The binder, a nanobody, covered a stretch of β-strands on a PqqD family protein from Archangiaceae and reached onto the neighbouring helices. This surface mixed exposed hydrophobic side chains with charged ones.

Target sequence: MSFRAESIPRRREGSDGQRFGADFVVMEPEGRMLRGLNDTAARIWELSDGKRTARDIAGVVALEYGVDVERVLGDSLRLLEQLAGHGLLDAVEVLR

Starting binder: QVQLVETGGGLVQAGGSLRLSCAASGNISRFILMGWYRQAPGKQRELVAAILRRGSAIYADSVQGRFTISRDNAKNAVYLQMNSLTPEDTAVYFCNALEEYEEFPYEDPDYWGQGTQVTVSS

In silico complex, binder last:
Amino acid sequence: MSFRAESIPRRREGSDGQRFGADFVVMEPEGRMLRGLNDTAARIWELSDGKRTARDIAGVVALEYGVDVERVLGDSLRLLEQLAGHGLLDAVEVLR
Amino acid sequence: QVQLVETGGGLVQAGGSLRLSCAASGNISRFILMGWYRQAPGKQRELVAAILRRGSAIYADSVQGRFTISRDNAKNAVYLQMNSLTPEDTAVYFCNALEEYEEFPYEDPDYWGQGTQVTVSS
């Protein structure tokens, strides 16, 4: 699955995230596997609510962490593709 | 590249205990999660127990209170103590290790052992 700046990532139904101290853990749907996320990745996961574009998410993260937005956008797109590959999220389909 | 080797499986009567070991070929402190999954014939693989790098443990409801996961960074190993075993625990048990999503590309962040058979007879 390929993500672009206009893509609208959405956490897949049945996937779940939980914080354990400094660690953030997400579970794939139906309890098939656990994945660990660092702070930035966890924030992107949390913002993937099906209502924000990847560009919007990058803007939020860049502001919160004081980092260049173009760098965050690039990193965010790569992470979103990896999370989608594990079944943790998808992109909202745009019907025309 | 990390290799995971499971040992400790076997045949045991219901009510008995087994201890599974998973030895890693490299330093396990770098993994955010290590744990055990199992697969019974005709079923999908499911989580049994996982342990985070900092020591918190996660258990499937079906094994809570009976199984204990632990890790020993000095020995590069993770253990699963299985008590009060029942026939429903019969499965191939796989060790798994996960790296944190920090490096790009993170295309193959998970490592799996070959599995060890656990058979619980009534």

However plausible, all structures and binding effects described here were computed, not measured. Numbering runs sequentially along each chain and follows no antibody scheme.

At the start, the binder's CDR1 and CDR2 lay over target Phe20, Asp23 and Val25, while its framework covered target Met33 and Leu34. CDR3 formed a salt bridge with target Arg35 and reached the helix bearing target Gln82. Each design made swaps in the best binder so far, called the reference, and was compared with it.

## Design 1: all three loops

Against the reference, Ile32Glu, Arg54Lys and Pro109Ala were predicted to make a poorer binder. In CDR1, Ile32 had rested on target Asp23 and Gly36, whereas glutamate put a negative charge beside that aspartate. In CDR2, lysine failed to keep Arg54's salt bridge to the same residue. Binder position 109 made no lasting contact either way, so poorer electrostatics around target Asp23 seemed the likeliest cause.

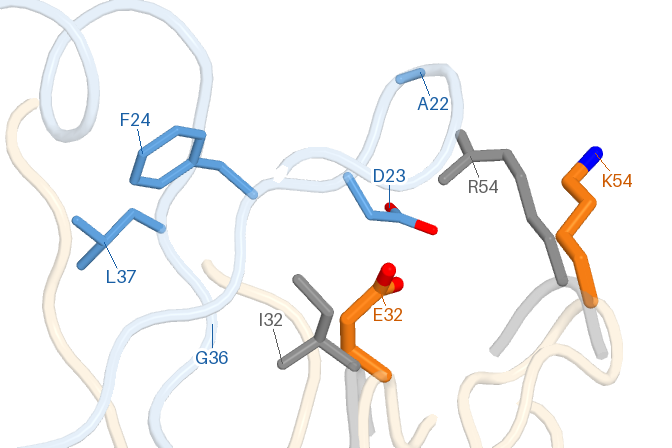
Ile32Glu and Arg54Lys near target Asp23 and Gly36, with old side chains in gray, new ones in orange and target residues in blue. Throughout, dashed lines are the polar contacts of just the one model drawn; the description keeps to bonds found in a majority of the models.

## Design 2: two CDR3 contacts

With Phe104Ser and Asp110Trp in place, the modelled binder appeared to underperform the reference. Binder Phe104 had leaned on target Arg78, and binder Asp110 had paired with target Arg35. The variant could not be placed reliably, so its contacts were unknown. Losing either the ring or the charge could have mattered.

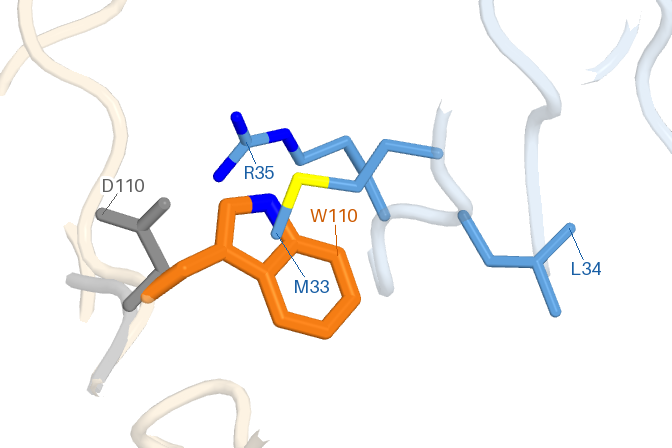
Asp110Trp, with the variant laid onto the earlier pose, beside target Met33, Leu34 and Arg35.

## Design 3: the middle of CDR3

Modelling suggested that, with Pro105Ala, Tyr106Ser and Asp108Thr, the binder gained affinity. The old residues had at most grazed target Gln82. Now the backbones of binder Ala105 and Thr108 hydrogen-bonded to it, as did the threonine side chain, while Ser106 made only glancing contact. Binder Glu103 also engaged target Asn38 and Thr40. Removing proline may have freed the loop to reach these polar partners, though no swap was tested alone. All three were carried forward.

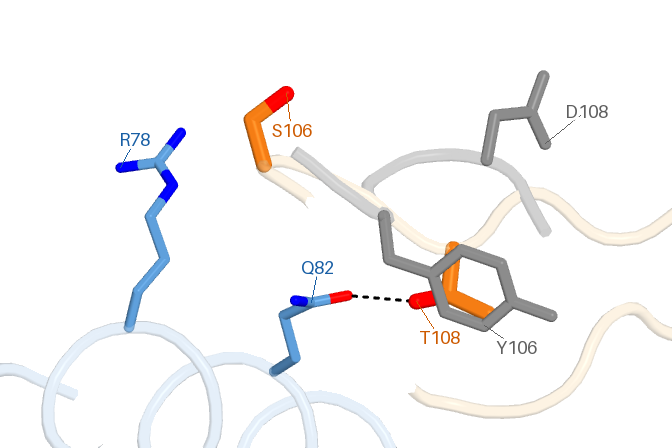
Asp108Thr and Tyr106Ser near target Arg78 and Gln82, with the old binder laid onto the new pose.

## Design 4: positions 32 and 107

The pair Ile32Phe and Glu107Ile was computed to be favorable for binding. Binder Phe32 kept the contacts with target Asp23 and Gly36 and added Val25. In CDR3, Glu107 had only brushed target Gln82, but isoleucine settled against target Leu37, Leu79, Gln82 and Leu83, a largely nonpolar patch better suited to hydrocarbon than to a carboxylate. The pose shifted, bringing binder Phe104 onto target Thr40 and Val61. Added hydrophobic burial plausibly explained the gain, and both swaps were kept.

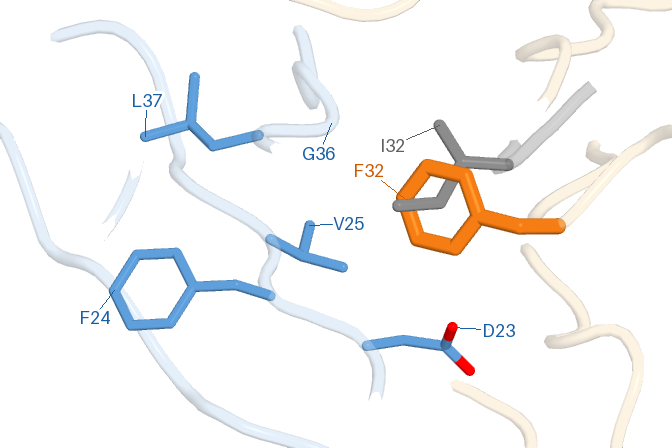
Ile32Phe beside target Asp23, Val25 and Gly36.

## Design 5: larger side chains

Ala50Leu, Ile58Tyr and Ala105Thr were predicted to leave a far poorer binder than the reference. In CDR2, Ala50 had lain at the edge of target Leu34 and Ile58 against target Phe20. Binder Ala105 had fitted against target Asp75 and Leu79, its backbone bonded to target Thr40 and Arg78. Every swap added bulk, so crowding was possible, but no dependable pose emerged to show it.

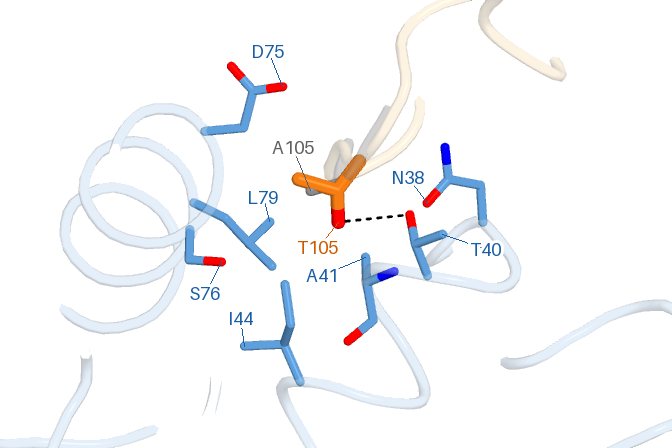
Ala105Thr among target Thr40, Ala41, Asp75 and Leu79.

## Design 6: three hydrophobic positions

Carrying Phe32Leu, Leu52Asn and Phe104Leu, the binder was expected to fall far short of the reference. Binder Phe32 and Leu52 had together covered target Phe20, Asp23, Val25 and Gly36. Binder Phe104 had nestled among target Thr40, Val61, Val67, Val72 and Asp75. The variant's placement was uncertain, but losing two rings and making a leucine polar probably left these patches less well filled.

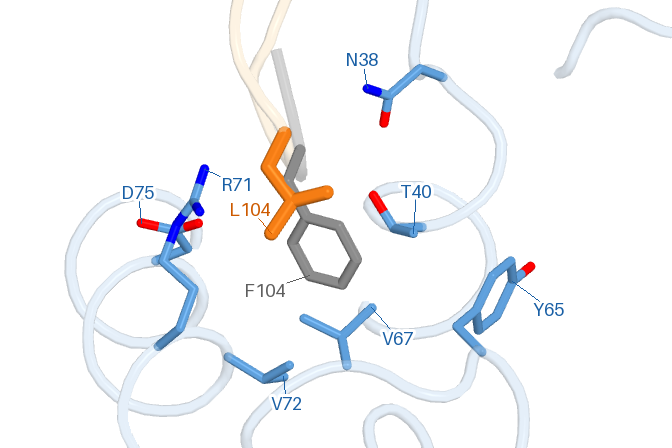
Phe104Leu near target Thr40, Tyr65, Val67 and Val72.

## Design 7: positions 101 and 105

Modelling suggested that Tyr101Asp with Ala105Gly cost the binder affinity. Binder position 101 kept its backbone hydrogen bond to target Asn38. Binder Gly105 still bonded to target Thr40, but lost alanine's bond to target Arg78 and its packing against Asp75 and Leu79. The methyl group may have both filled space and steadied CDR3, although the new charge could also have contributed.

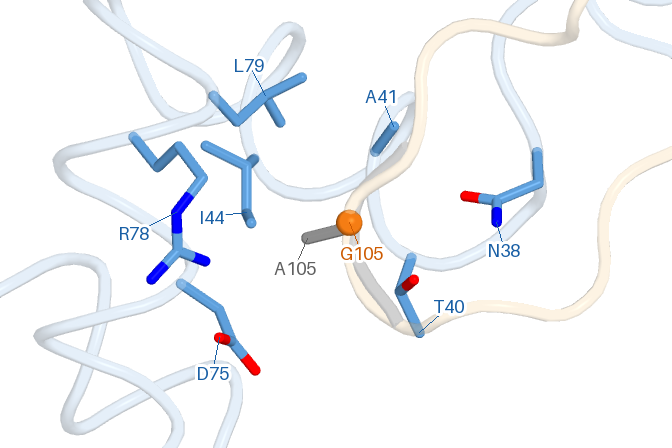
Ala105Gly beside target Thr40, Asp75, Arg78 and Leu79.

## Design 8: two serines

The predicted effect of Ser56Glu and Ser106Gly was unfavorable. In CDR2, glutamate lay against target Phe20, which serine had scarcely reached. In CDR3, glycine kept one hydrogen bond to target Asn38 but lost the one joining the two backbones. A more flexible loop might have outweighed the new packing gained by binder Phe104 and Ala105.

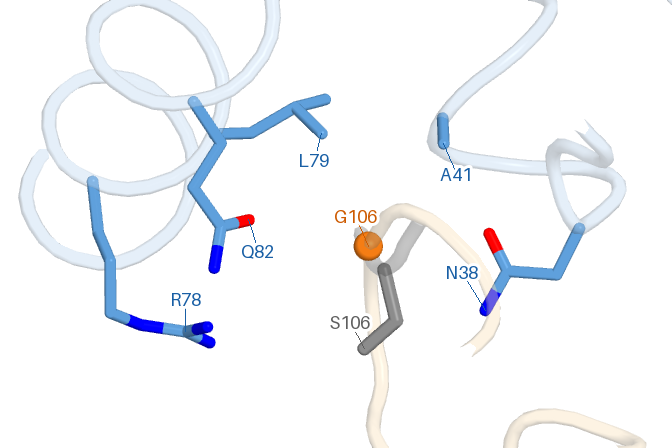
Ser106Gly near target Asn38, Ala41 and Gln82.

## Design 9: positions 32 and 52

Relative to the reference, Phe32Leu and Leu52Gly were predicted to give a much poorer binder. Binder Leu32 still touched target Asp23 but no longer reached Val25 or Gly36. Binder Gly52, lacking a side chain, gave up target Phe20 and Asp23. Both swaps withdrew packing from the strands, which probably accounted for the loss.

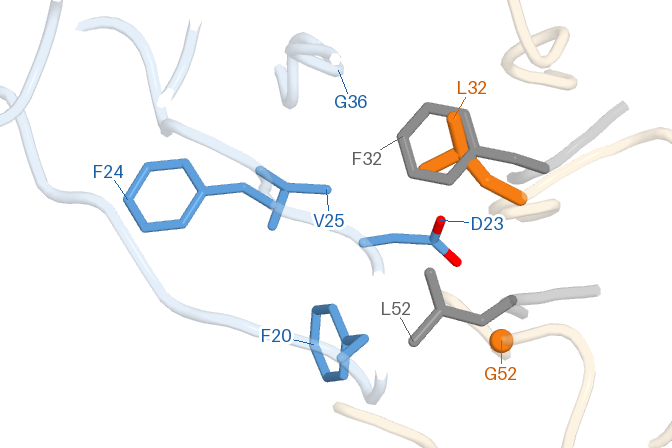
Phe32Leu and Leu52Gly over target Phe20, Asp23, Val25 and Gly36.

## Design 10: positions 29 and 54

With Ser29Arg and Arg54Gly in place, the modelled binder appeared to outbind the reference. Position 29 in CDR1 had no stable contact before or after. In CDR2, Arg54 by now only skimmed target Ala22 and Asp23, and glycine held on to neither. The contacts did not explain the improvement. Both swaps entered the reference.

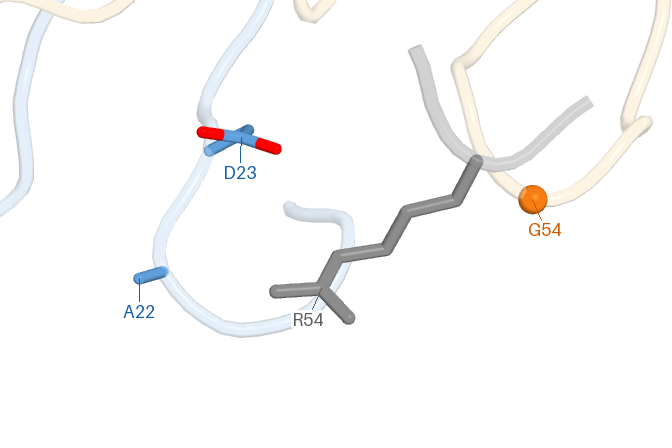
Arg54Gly beside target Ala22 and Asp23.

## Design 11: the end of CDR3

Modelling suggested that, after Pro109Glu and Asp110Glu, the binder lost a great deal of affinity. Binder position 109 stayed out of contact, while Glu110 preserved the salt bridge to target Arg35 and also touched Met33. Elsewhere, binder Tyr101 lost its bond to target Asn38 and binder Ile107 left target Leu83, but other packing was gained. These mixed changes offered no clear reason for so large a drop.

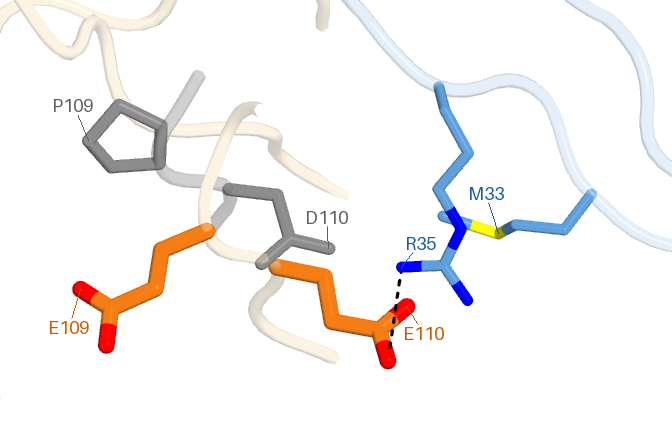
Asp110Glu and Pro109Glu near target Met33 and Arg35.

## Design 12: positions 30, 109 and 110

Together, Arg30Asn, Pro109Glu and Asp110Glu were computed to be favorable. The glutamates behaved as in the previous design, and binder Ser106 gained a hydrogen bond to target Asn38. Only Arg30Asn distinguished the two designs, so it accounted for the reversal in this setting. Yet neither residue at that CDR1 position held a contact with the target, suggesting an indirect effect through charge or loop shape. All three swaps were retained.

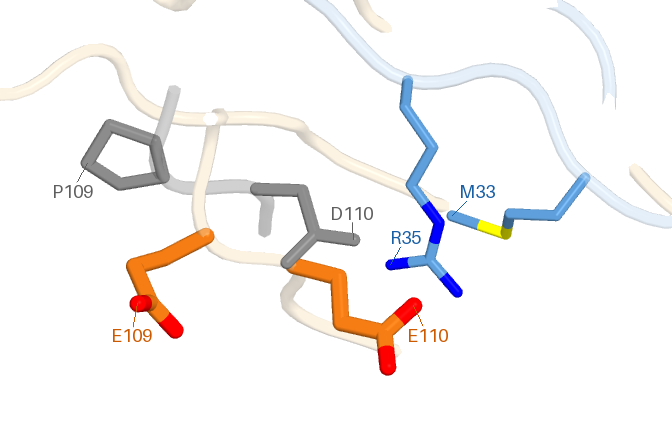
Asp110Glu and Pro109Glu in this design, shown with target Met33 and Arg35.

## Design 13: positions 32 and 110

Against the reference, Phe32Asn and Glu110Asp were predicted to produce a far weaker binder. Binder Asn32 hydrogen-bonded to target Asp23 but gave up the ring's packing across target Asp23, Val25 and Gly36. Binder Asp110 kept the salt bridge to target Arg35 while losing touch with Met33. A polar bond was probably a poor substitute for the ring, since water competes for such bonds.

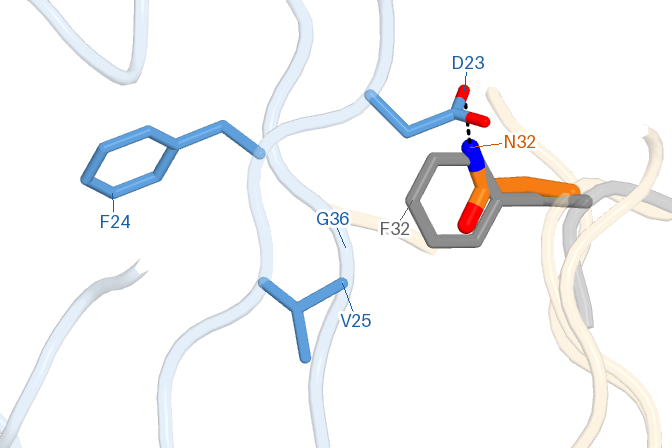
Phe32Asn beside target Asp23, Val25 and Gly36.

## Design 14: β-branched residues in CDR3

With Asn96Thr, Leu98Thr and Ile107Val, the binder was expected to trail the reference by a wide margin. The threonines lost binder Asn96's light touch on target Met33 and binder Leu98's packing against target Arg35. Binder Val107 kept isoleucine's partners and also reached target Leu79 and Leu83. Suspicion therefore fell on the base of CDR3, although the swaps were not separated.

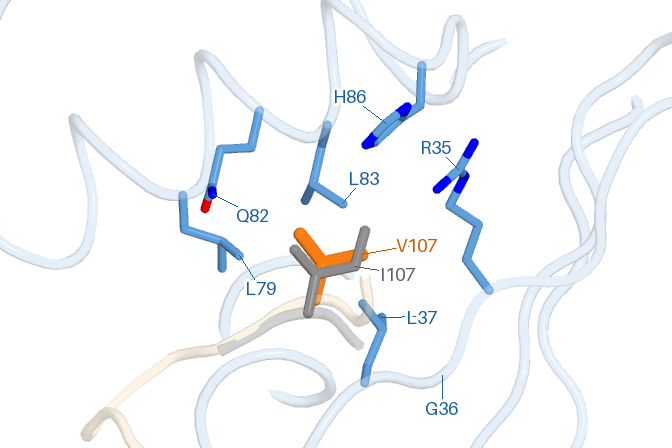
Ile107Val among target Arg35, Leu37, Leu79, Gln82 and Leu83.

## Design 15: position 101

Modelling suggested that Tyr101Gln alone raised the binder's affinity. Neither side chain made a persistent contact with the target. Further along CDR3, the backbone of Phe104 exchanged a bond to target Arg78 for bonds to Asn38 and Thr40. The same rearrangement had appeared in the two preceding, much poorer designs, so it could not by itself explain the gain. The swap was carried forward.

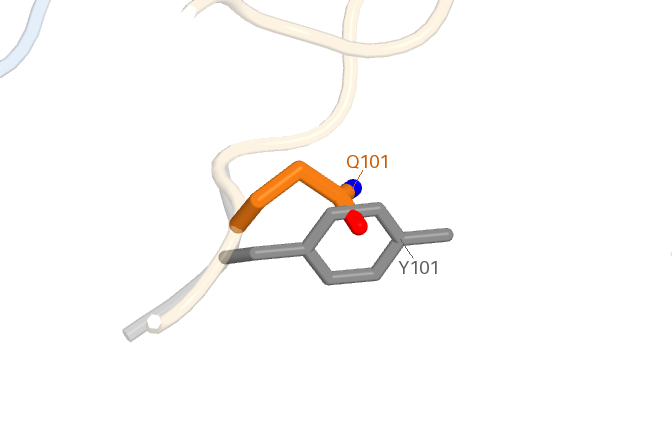
Tyr101Gln, with no target residue near enough to be drawn.

## Design 16: position 98

For binding to this target, Leu98Tyr was predicted to be strongly unfavorable. Binder Leu98 had lain against target Arg35, whereas tyrosine rested on target Leu34 and hydrogen-bonded to its backbone. Binder Phe104 meanwhile lost its bonds to target Asn38 and Thr40 and its contact with Val67, though other backbone bonds formed. The larger ring at the base of CDR3 may have disturbed the seating of the loop.

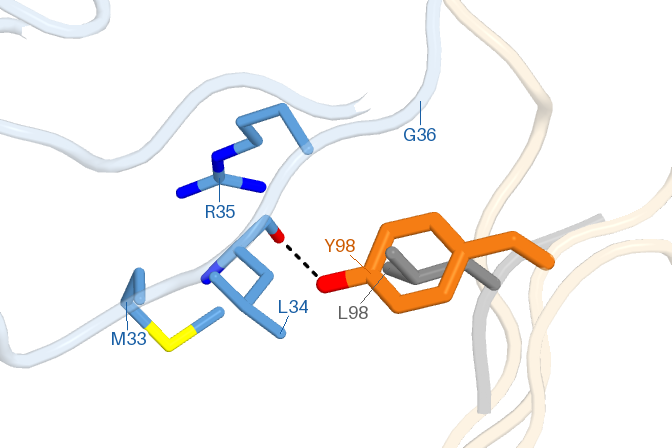
Leu98Tyr beside target Met33, Leu34 and Arg35.

## Design 17: position 110

Against the reference, Glu110Asp was predicted to leave binding about unchanged. The shorter acid kept the salt bridge to target Arg35 and here also touched target Met33. Charge seemed to matter more than length, which pointed to Phe32Asn as the main liability in Design 13. The reference kept Glu110.

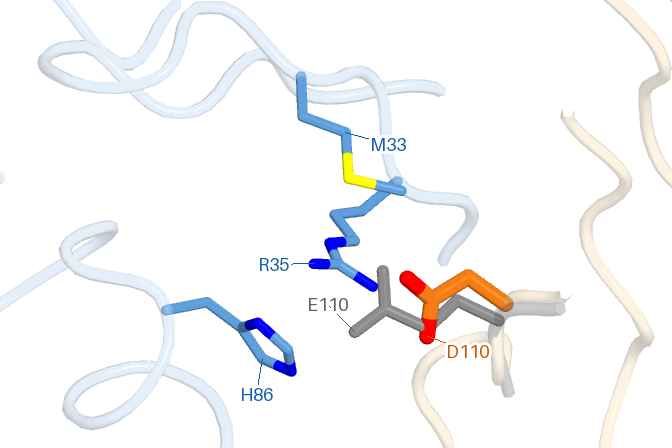
Glu110Asp near target Met33, Arg35 and His86.

## The resulting binder

Design 15 was the best overall, with a confidently modelled interface and far better predicted binding than the start. It carried Ser29Arg, Arg30Asn and Ile32Phe in CDR1 and Arg54Gly in CDR2. Its CDR3 carried Tyr101Gln, Pro105Ala, Tyr106Ser, Glu107Ile, Asp108Thr, Pro109Glu and Asp110Glu.

Final binder: QVQLVETGGGLVQAGGSLRLSCAASGNIRNFFLMGWYRQAPGKQRELVAAILRGGSAIYADSVQGRFTISRDNAKNAVYLQMNSLTPEDTAVYFCNALEEQEEFASITEEYWGQGTQVTVSS

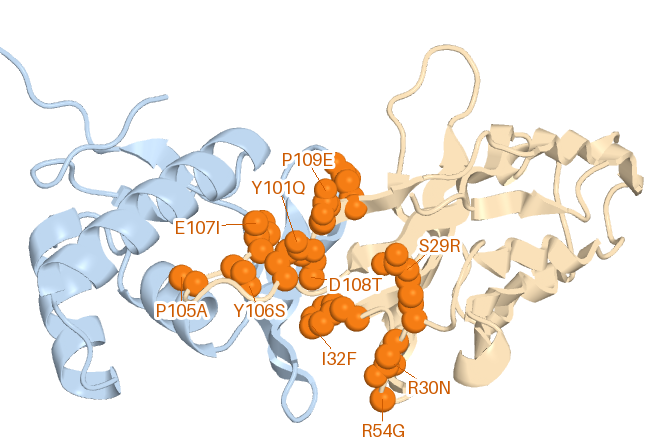
The final complex, with the target in pale blue, the binder in pale orange and side chains that differ from the start as orange spheres.

## What the target wanted

The predictions favored hydrophobic cover for the strands, with binder Phe32 over target Asp23, Val25 and Gly36, and binder Leu52 and Ile58 on target Phe20. Framework residues Tyr37, Leu47 and Trp112, never varied, covered target Met33 and Leu34. Target Arg35 was best served by leucine at binder position 98 and an acid of either length at 110.

In CDR3, the favored arrangement placed Phe104 among target Val61, Tyr65, Val67 and Val72, a small Ala105 against the helices, and an aliphatic Ile107 on target Leu37. The loop's backbone, helped by Ser106 and Thr108, hydrogen-bonded to target Gly36, Asn38 and Thr40.

Most of these preferences came from combined swaps and remained inferences. With that caution, the predictions argued against smaller or polar replacements at binder positions 32, 52 and 104, glycine at 105 or 106, added bulk at 50, 58 and 105 together, and threonine or tyrosine at 98.